# Designing a minibinder against a Bradyrhizobium acyl-CoA thioesterase

Our target is an acyl-CoA thioesterase from an unclassified Bradyrhizobium, possibly just one domain of it.

Target sequence: MQSGSSSNPISSRFRIPFRDVDMHGHVHNGAYLSYIETAINDFLRHSGLEGHFVPGAEGRSYHVKKTELTYESPLGFDEAVVARVRVGRIGNSSLTFEGSIERESDNAVSVLGTVIWVCVDTKTRTATSIPSSTRQAISAALNMNS

Starting minibinder, 71 residues: MKVDPKIFDEIMERARKNPEYLKKLKEFAEEGDPVNLAALLNKILEPGDDDYDFSIEELKELVELLKKALQ

Modelled complex:
């Protein structure tokens, strides 16, 4: 049990919509990836990073290489949830986001996820180095020196 | 310890053979920019076609280890 253990800021907050719930009253597993991806975009926006990841910026585009979701407990219609996202890992061409979907009422973790993006040169369509400007922006957003 | 000691030893072994890499490692350790450190480490480690990634926690530990090793 980890009460209040997540130190990551909230990236998004929403209520489970009816369309995502199956006949058993549970969110179907495919919807959770959409929640995580939306939370990643919200994280980028709130961190001032959004412009770095517009397709084609600096001749780069970012593509999902891998996703992994771990389902801990189900969510139902209209439950208030928070999503938290952080940059978890970084390499020369790869950027890994780590996220959670949590029920707001009791902070129970519903899903843990990782999403790996690969920086790709738009002309050659091969993996390439994340630009230094983008790295500096990520570093500033993470407050590594404070 | 989050950092694999074998990886740190390899970084240092390779960097000691290249004065420019040692200079850059010292600069990163003094300024503490873990995100740019990952790019330099990939140059030093030469992983071929693969991308060697590091957790943010590993990079923070590497900065501290480098500060100690490079004074």
């Amino acid at each position: 049990m980890q009460s209040g253990s997540s130190s990551n800021p909230i990236s998004s907050r929403f209520r489970i919509p009816f369309r995502d719930v199956d006949m058993h009253g549970h969110v179907h597993n495919g919807a959770y990836l959409s929640y995580i991806e939306t939370a990643i975009n919200d994280f980028l926006r709130h961190s001032g990073l959004e412009g770095h990841f517009v397709p084609g910026a600096e001749g780069r585009s970012y593509h999902v290489k891998k996703t992994e979701l771990t389902y801990e407990s189900p969510l139902g219609f209209d439950e208030a949830v928070v999503a938290r996202v952080r940059v978890g890992r970084i390499g020369n061409s790869s950027l890994t986001f780590e996220g959670s979907i949590e029920r707001e009422s009791d902070n129970a973790v519903s899903v843990l996820g990782t999403v790996i993006w690969v920086c790709v040169d738009t002309k050659t369509r091969t993996a390439t180095s994340i630009p230094s400007s983008t790295r500096q922006a990520i570093s500033a957003a993470l407050n590594m020196n404070s | 310890m989050k950092v694999d000691p074998k990886i740190f030893d390899e970084i240092m072994e390779r960097a000691r053979k290249n004065p420019e890499y040692l200079k850059k490692l010292k600069e990163f350790a003094e300024e503490g920019d873990p995100v740019n450190l990952a790019a330099l480490l990939n140059k030093i480690l030469e992983p071929g076609d693969d991308d060697y990634d590091f957790s943010i926690e590993e990079l923070k530990e590497l900065v501290e280890l480098l500060k100690k090793a490079l004074q």

Every structure here is computed, and every verdict on binding is a prediction drawn from a modeled interface rather than a measurement.

## Round 1: Y52F, S55V, E57K

We begin with the binder substitutions Y52F, S55V and E57K, and the predicted binding call is: greatly weakened relative to the starting design.

In the starting binder, loop residue Y52 grazes the target's G91 and N92, S55 rests against target R89, and E57, in helix 4, forms a salt bridge with target R86. The variant cannot be placed reliably, so we have no new contacts to read. A lysine facing an arginine plausibly turns attraction into repulsion, but we cannot single it out. The starting design remains the running best.

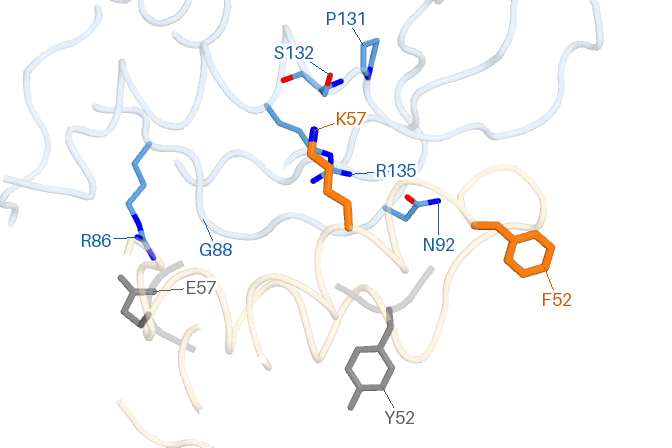
Y52F and E57K, laid onto the earlier pose near target R86, G88 and N92, with old side chains gray, new ones orange and target residues blue. Here and below, any dashes link polar atoms that lie close in one sampled model; the text goes by what most predictions agree on, which may be fewer bonds.

## Round 2: E46Q

E46Q is expected to leave binding about as it is.

Neither the glutamate nor the glutamine at this binder loop position keeps a lasting contact with the target, which probably explains why removing the charge matters so little. We keep E46.

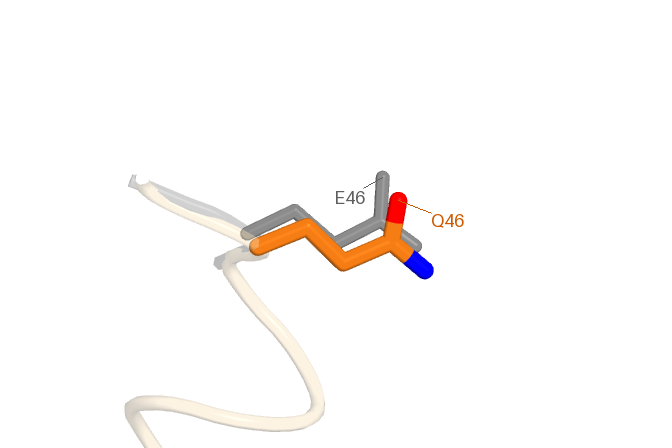
E46Q, with no target residue close enough to be drawn.

## Round 3: N42S

The next change is N42S, and the predicted hold on the target is tighter.

Binder position 42, in helix 3, lies against the target's loop residue N92 both before and after, so the contacts alone don't explain the gain. Perhaps serine, shorter but still polar, fits more easily beside that loop. S42 joins the running best.

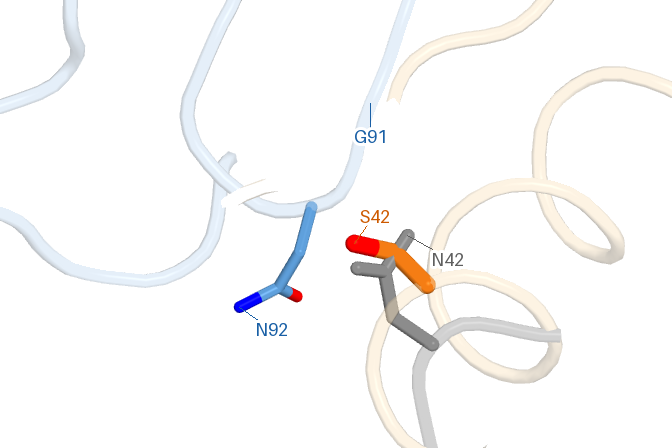
N42S beside target G91 and N92.

## Round 4: I56H

As for I56H, the binder is predicted to end up binding far worse.

I56, in binder helix 4, nestles against the target's V87, L142 and M144, while its backbone hydrogen-bonds to the backbone of target G88. Histidine retains only the M144 contact. Elsewhere, binder N36 loses target R135, and the E57 salt bridge disappears. A flat, polar ring seems a poor match for this greasy patch, and I56 stays.

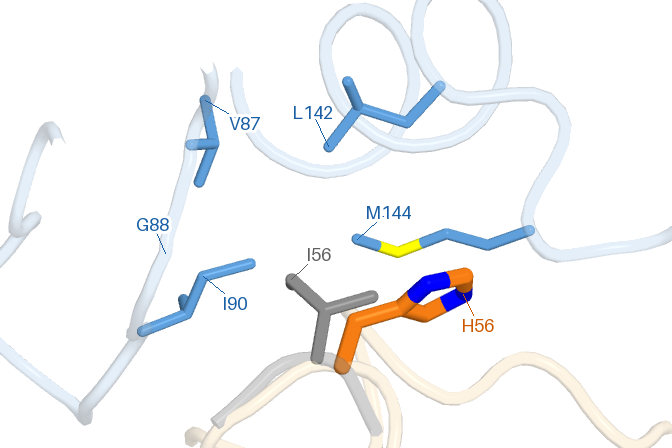
I56H among target V87, G88, I90, L142 and M144.

## Round 5: A38L, Y52F, K60L

Taken together, A38L, Y52F and K60L have a strongly detrimental predicted effect on affinity.

In binder helix 3, A38 touches target I90, and leucine reaches G91 as well. F52 skims the target's G91 and N92 just as tyrosine did. K60 lies against target M144, a contact leucine doesn't maintain. Crowding at 38, the missing hydroxyl at 52 or the lost contact at 60 could each contribute, and we cannot separate them. None is kept.

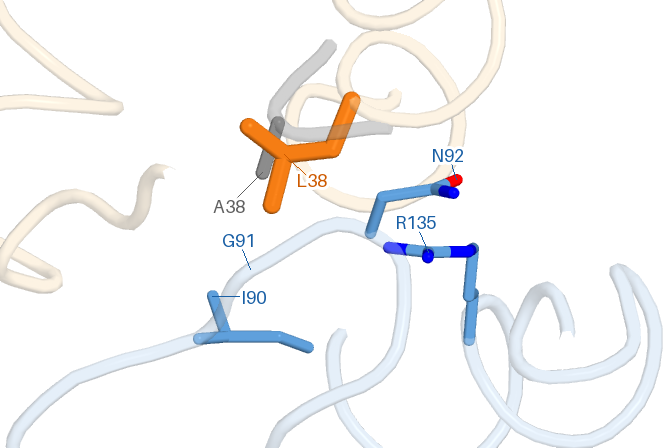
A38L near target I90, G91, N92 and R135.

## Round 6: D51Y

For D51Y, the predicted call is weaker binding than the running best.

The binder's loop aspartate sits against target G91 and N92, hydrogen-bonding to the backbone of N92, S93 and S94 and to the S94 side chain. A compact carboxylate is well suited to gathering backbone NH groups in a turn. Tyrosine gives up this network to lean on target K65 and V118, and binder S42 loses N92 too. The new contacts apparently don't compensate, so we keep D51.

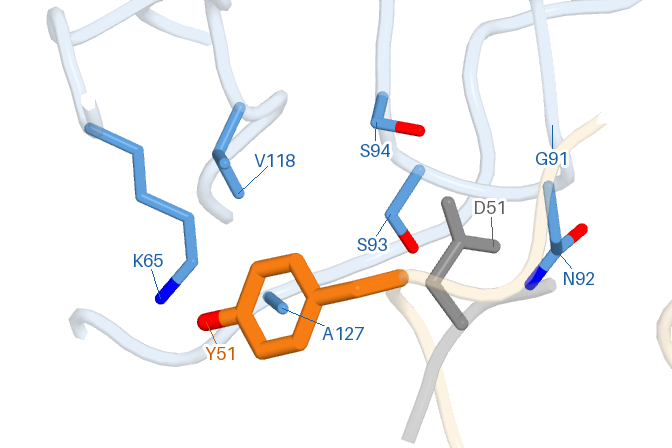
D51Y with target G91, N92, S93, S94, K65 and V118.

## Round 7: P34V

P34V is expected to weaken binding.

P34, in binder helix 3, rests on target M144, whereas valine only brushes target L142. Binder D51 picks up a contact with target S93, but that is evidently not enough. Valine may be giving up proline's contact and rigidity without reaching far enough to replace them. P34 stays.

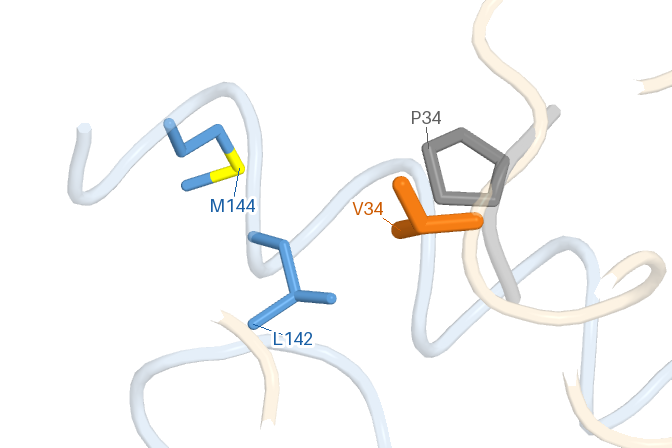
P34V near target L142 and M144.

## Round 8: V35L

Now we change the neighbor, V35L, and the modeled grip on the target tightens.

Binder V35 touches the target's R135, I138, S139 and M144, and its backbone hydrogen-bonds to R135. Leucine preserves all of this and extends to target I90, while binder N36 gains a hydrogen bond to target S132. With these neighbors, the longer side chain seems to fill the space between the target's helix and strand better. L35 is carried forward.

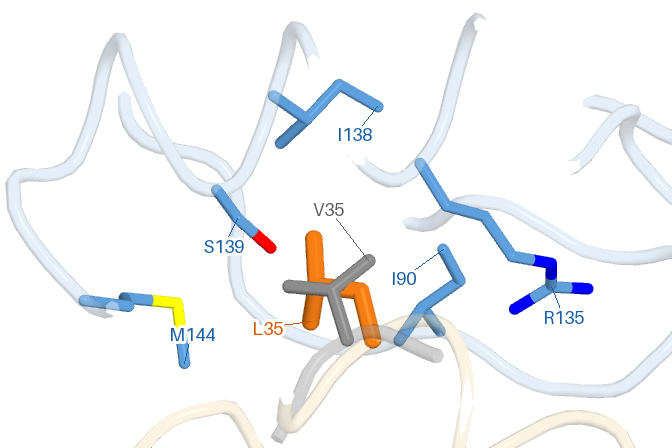
V35L among target I90, R135, I138, S139 and M144.

## Round 9: L35G, I56V, E58Q

With L35G, I56V and E58Q, the binder is predicted to bind much worse.

G35 sheds leucine's side-chain contacts, though its backbone now bonds to target S139 as well as R135. V56 keeps the backbone bond to target G88 but no longer reaches L142. In binder helix 4, E58's salt bridge with target R89 dwindles to a glancing touch from glutamine. Binder A38 and L59 gain contact with target I90, while D51 loses its bond to the target's S94 backbone. Any of these substitutions could be costly, and we retain none.

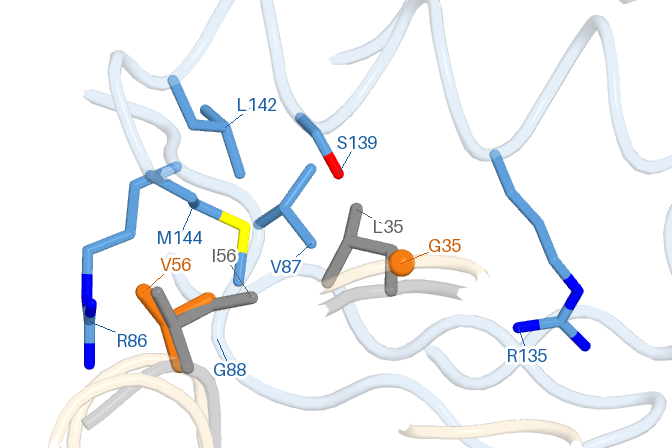
I56V and L35G with target V87, G88, R135, S139, L142 and M144.

## Round 10: E58F

The expected effect of E58F on affinity is severely detrimental.

Phenylalanine abandons the salt bridge with target R89 and finds no stable partner. Binder K43 and D51 also lose contacts with the target's G91–N92 loop, although D51 gains a salt bridge to target K65 and binder N36 comes against target S132. Since this substitution comes alone, we can infer that the negative charge facing R89 is valuable. E58 stays.

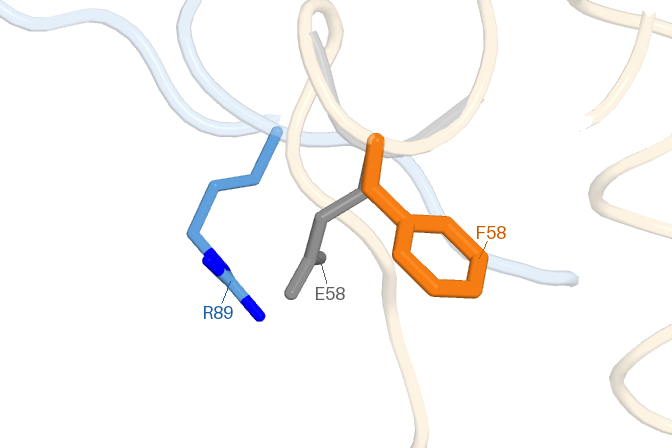
E58F beside target R89.

## Round 11: P34L, A39G, E46Q

For P34L, A39G and E46Q together, the computed verdict is weakened binding relative to the running best.

L34 trades proline's contact with target M144 for a faint one with S139. Position 39, in binder helix 3, only skims the target around N92 and R135 as either alanine or glycine, and Q46 remains out of contact. Binder S42 gains a hydrogen bond to the target's N92 backbone, but binder D33 loses its bond to target S139, and L35 and I56 both leave target M144. E46Q was neutral alone, so suspicion falls on the other two, which we cannot tell apart. The set is dropped.

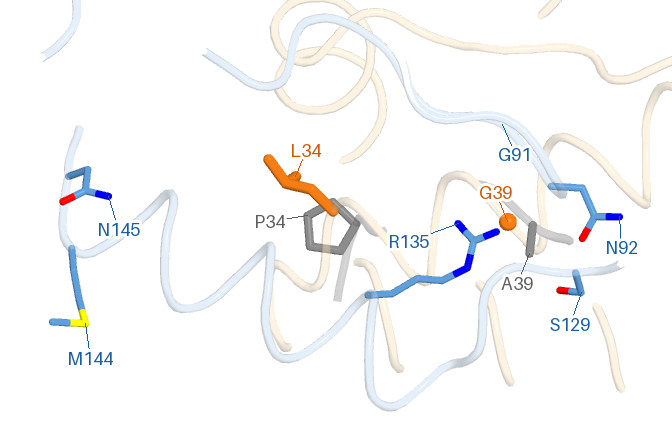
A39G and P34L near target G91, N92, R135 and M144.

## Round 12: F54N

F54N is expected to weaken binding drastically.

F54, in the binder's loop, pairs backbone to backbone with target I90. Asparagine could in principle make the same bond, yet the variant has no trustworthy placement on the target. The contacts don't explain this, though the ring may brace the binder's own loop in the shape needed for pairing. We keep F54.

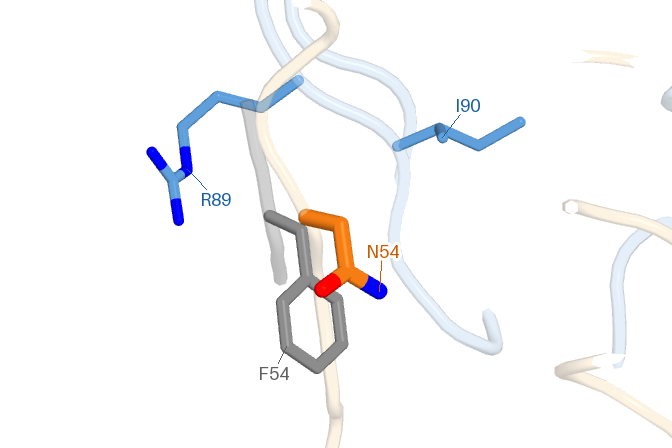
F54N near target R89 and I90.

## Round 13: S42A

Our change here is S42A, and the predicted hold is looser.

Serine lies against target N92, while alanine makes no persistent contact. Binder D33 gains a contact with target Q136, apparently to little benefit. With serine ahead of both asparagine and alanine, this position seems to favor a small side chain that carries a hydroxyl. S42 remains.

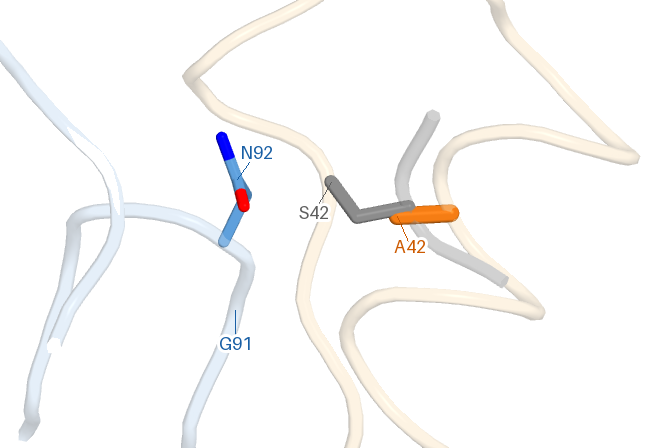
S42A beside target G91 and N92.

## Round 14: P34L, A39G, I56V

As for P34L, A39G and I56V, the binder comes out far worse in predicted binding.

L34 replaces proline's contact with target M144 by a backbone hydrogen bond to S139, and G39 just grazes target R135. V56 keeps target V87 and the backbone bond to G88 but loses L142 and M144. Binder L35 also leaves M144, despite new contacts from L35, N36 and A38. The drop is steeper than in round 11, which shared P34L and A39G, suggesting that valine is too short at 56. The running best is unchanged.

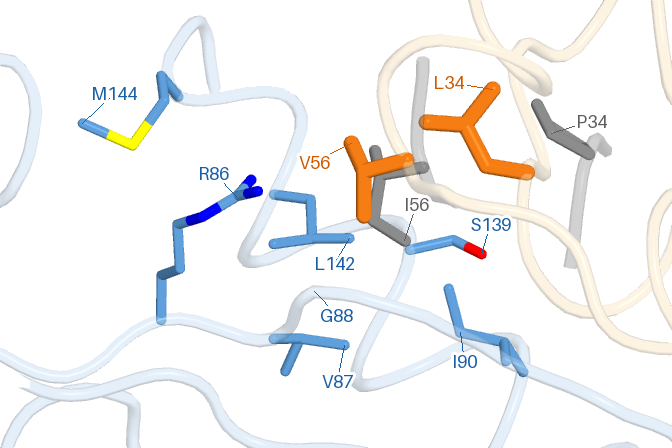
I56V and P34L with target V87, G88, S139, L142 and M144.

## Round 15: P34L, L35G, A39G

The computed effect of P34L, L35G and A39G on affinity is beneficial.

L34 leaves proline's partner, target M144, to settle against L142, and its backbone bonds to target S139. G35 gives up leucine's packing but bonds through its backbone to both R135 and S139. G39 has only a fleeting contact with R135. Binder N36 now lies against target S132 and bonds to its backbone, and binder A38 meets target I90. Meanwhile, binder I56 and K60 let go of target M144, and K43 of target N92.

Removing bulk at 35 may let helix 3 seat closer, with L34 taking over the hydrophobic role. All three substitutions enter the running best.

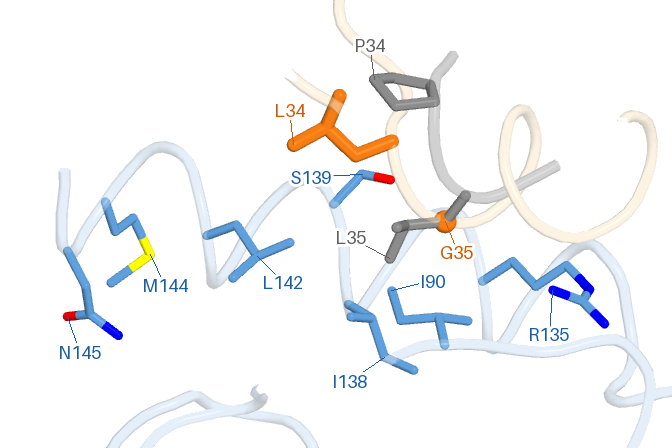
L35G and P34L among target I90, R135, I138, S139 and L142.

## Round 16: G35L

For G35L, the predicted call is greatly weakened binding relative to the running best.

Leucine again touches target I90, R135 and I138 and keeps the backbone bond to R135, but the bond to S139 is gone. Binder L34 loses both target S139 and L142, and N36 loses its bond to the target's S132 backbone. This isolates position 35. Leucine helped alongside P34 and A39, but alongside L34 and G39 it seems to prop the helix away from its partners. G35 stays.

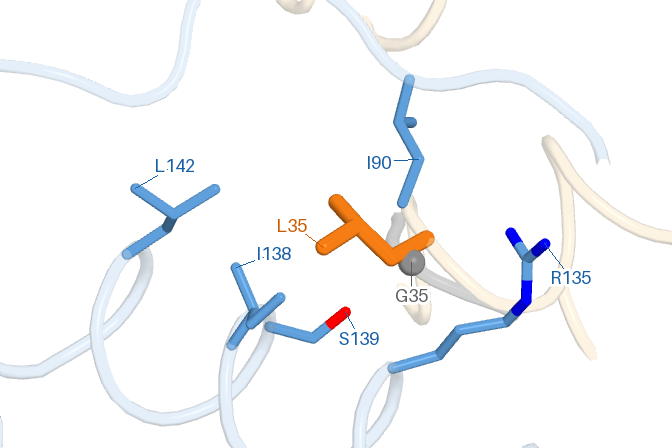
G35L among target I90, R135, I138, S139 and L142.

## Round 17: G35Y, D51Q, F54Q

G35Y, D51Q and F54Q together are expected to weaken binding sharply.

Beforehand, binder G35 bonds to target R135 and S139, D51 holds the target's N92–S94 stretch, and F54 pairs with target I90. Afterward, there is no dependable complex to inspect. Added bulk at 35, the lost carboxylate at 51 and the lost ring at 54 all echo earlier setbacks, so we cannot assign blame. None is adopted.

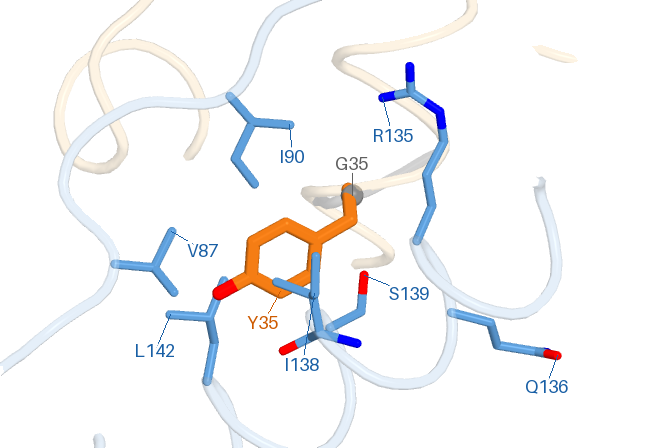
G35Y, laid onto the earlier pose, near target I90, R135, I138, S139 and L142.

## What this target wants from a binder

The best design overall comes from round 15 and differs from the start by P34L, V35G, A39G and N42S. It is predicted to bind far better than the starting design, with a confidently modeled interface.

Final sequence: MKVDPKIFDEIMERARKNPEYLKKLKEFAEEGDLGNLAGLLSKILEPGDDDYDFSIEELKELVELLKKALQ

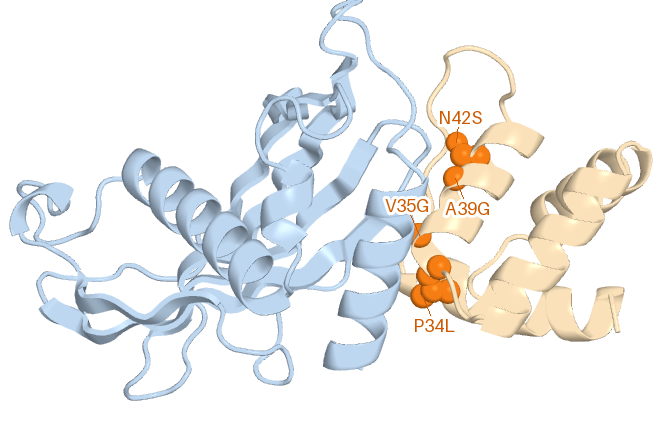
The whole final complex, target pale blue and binder pale orange, with side chains that differ from the start as orange spheres.

Along the target's R86–I90 strand, the predictions favor backbone pairing from binder F54 and I56. They favor keeping the aromatic ring at 54, and a full-length isoleucine at 56 to cover target V87 and L142. Acidic side chains meet the arginines: binder E57 faces R86, and D53 and E58 face R89, though only E58 was tested alone.

At the target's G91–S94 turn, the predictions favor compact polar groups, with binder D51 collecting hydrogen bonds and S42 bonding to the N92 backbone.

Against the target's helix, they favor a close approach. Binder D33 and N36 bond to S139 and S132, L34 covers L142, and G35 offers its backbone to R135 and S139. L34, G35 and G39 are best treated as a set, since G39's own contribution was never isolated.

The predictions argue against a polar or shortened side chain at 56, removing the ring at 54, replacing the acids at 51 and 58 with aromatics, losing the hydroxyl at 42, and adding bulk at 35 once L34 and G39 are in place.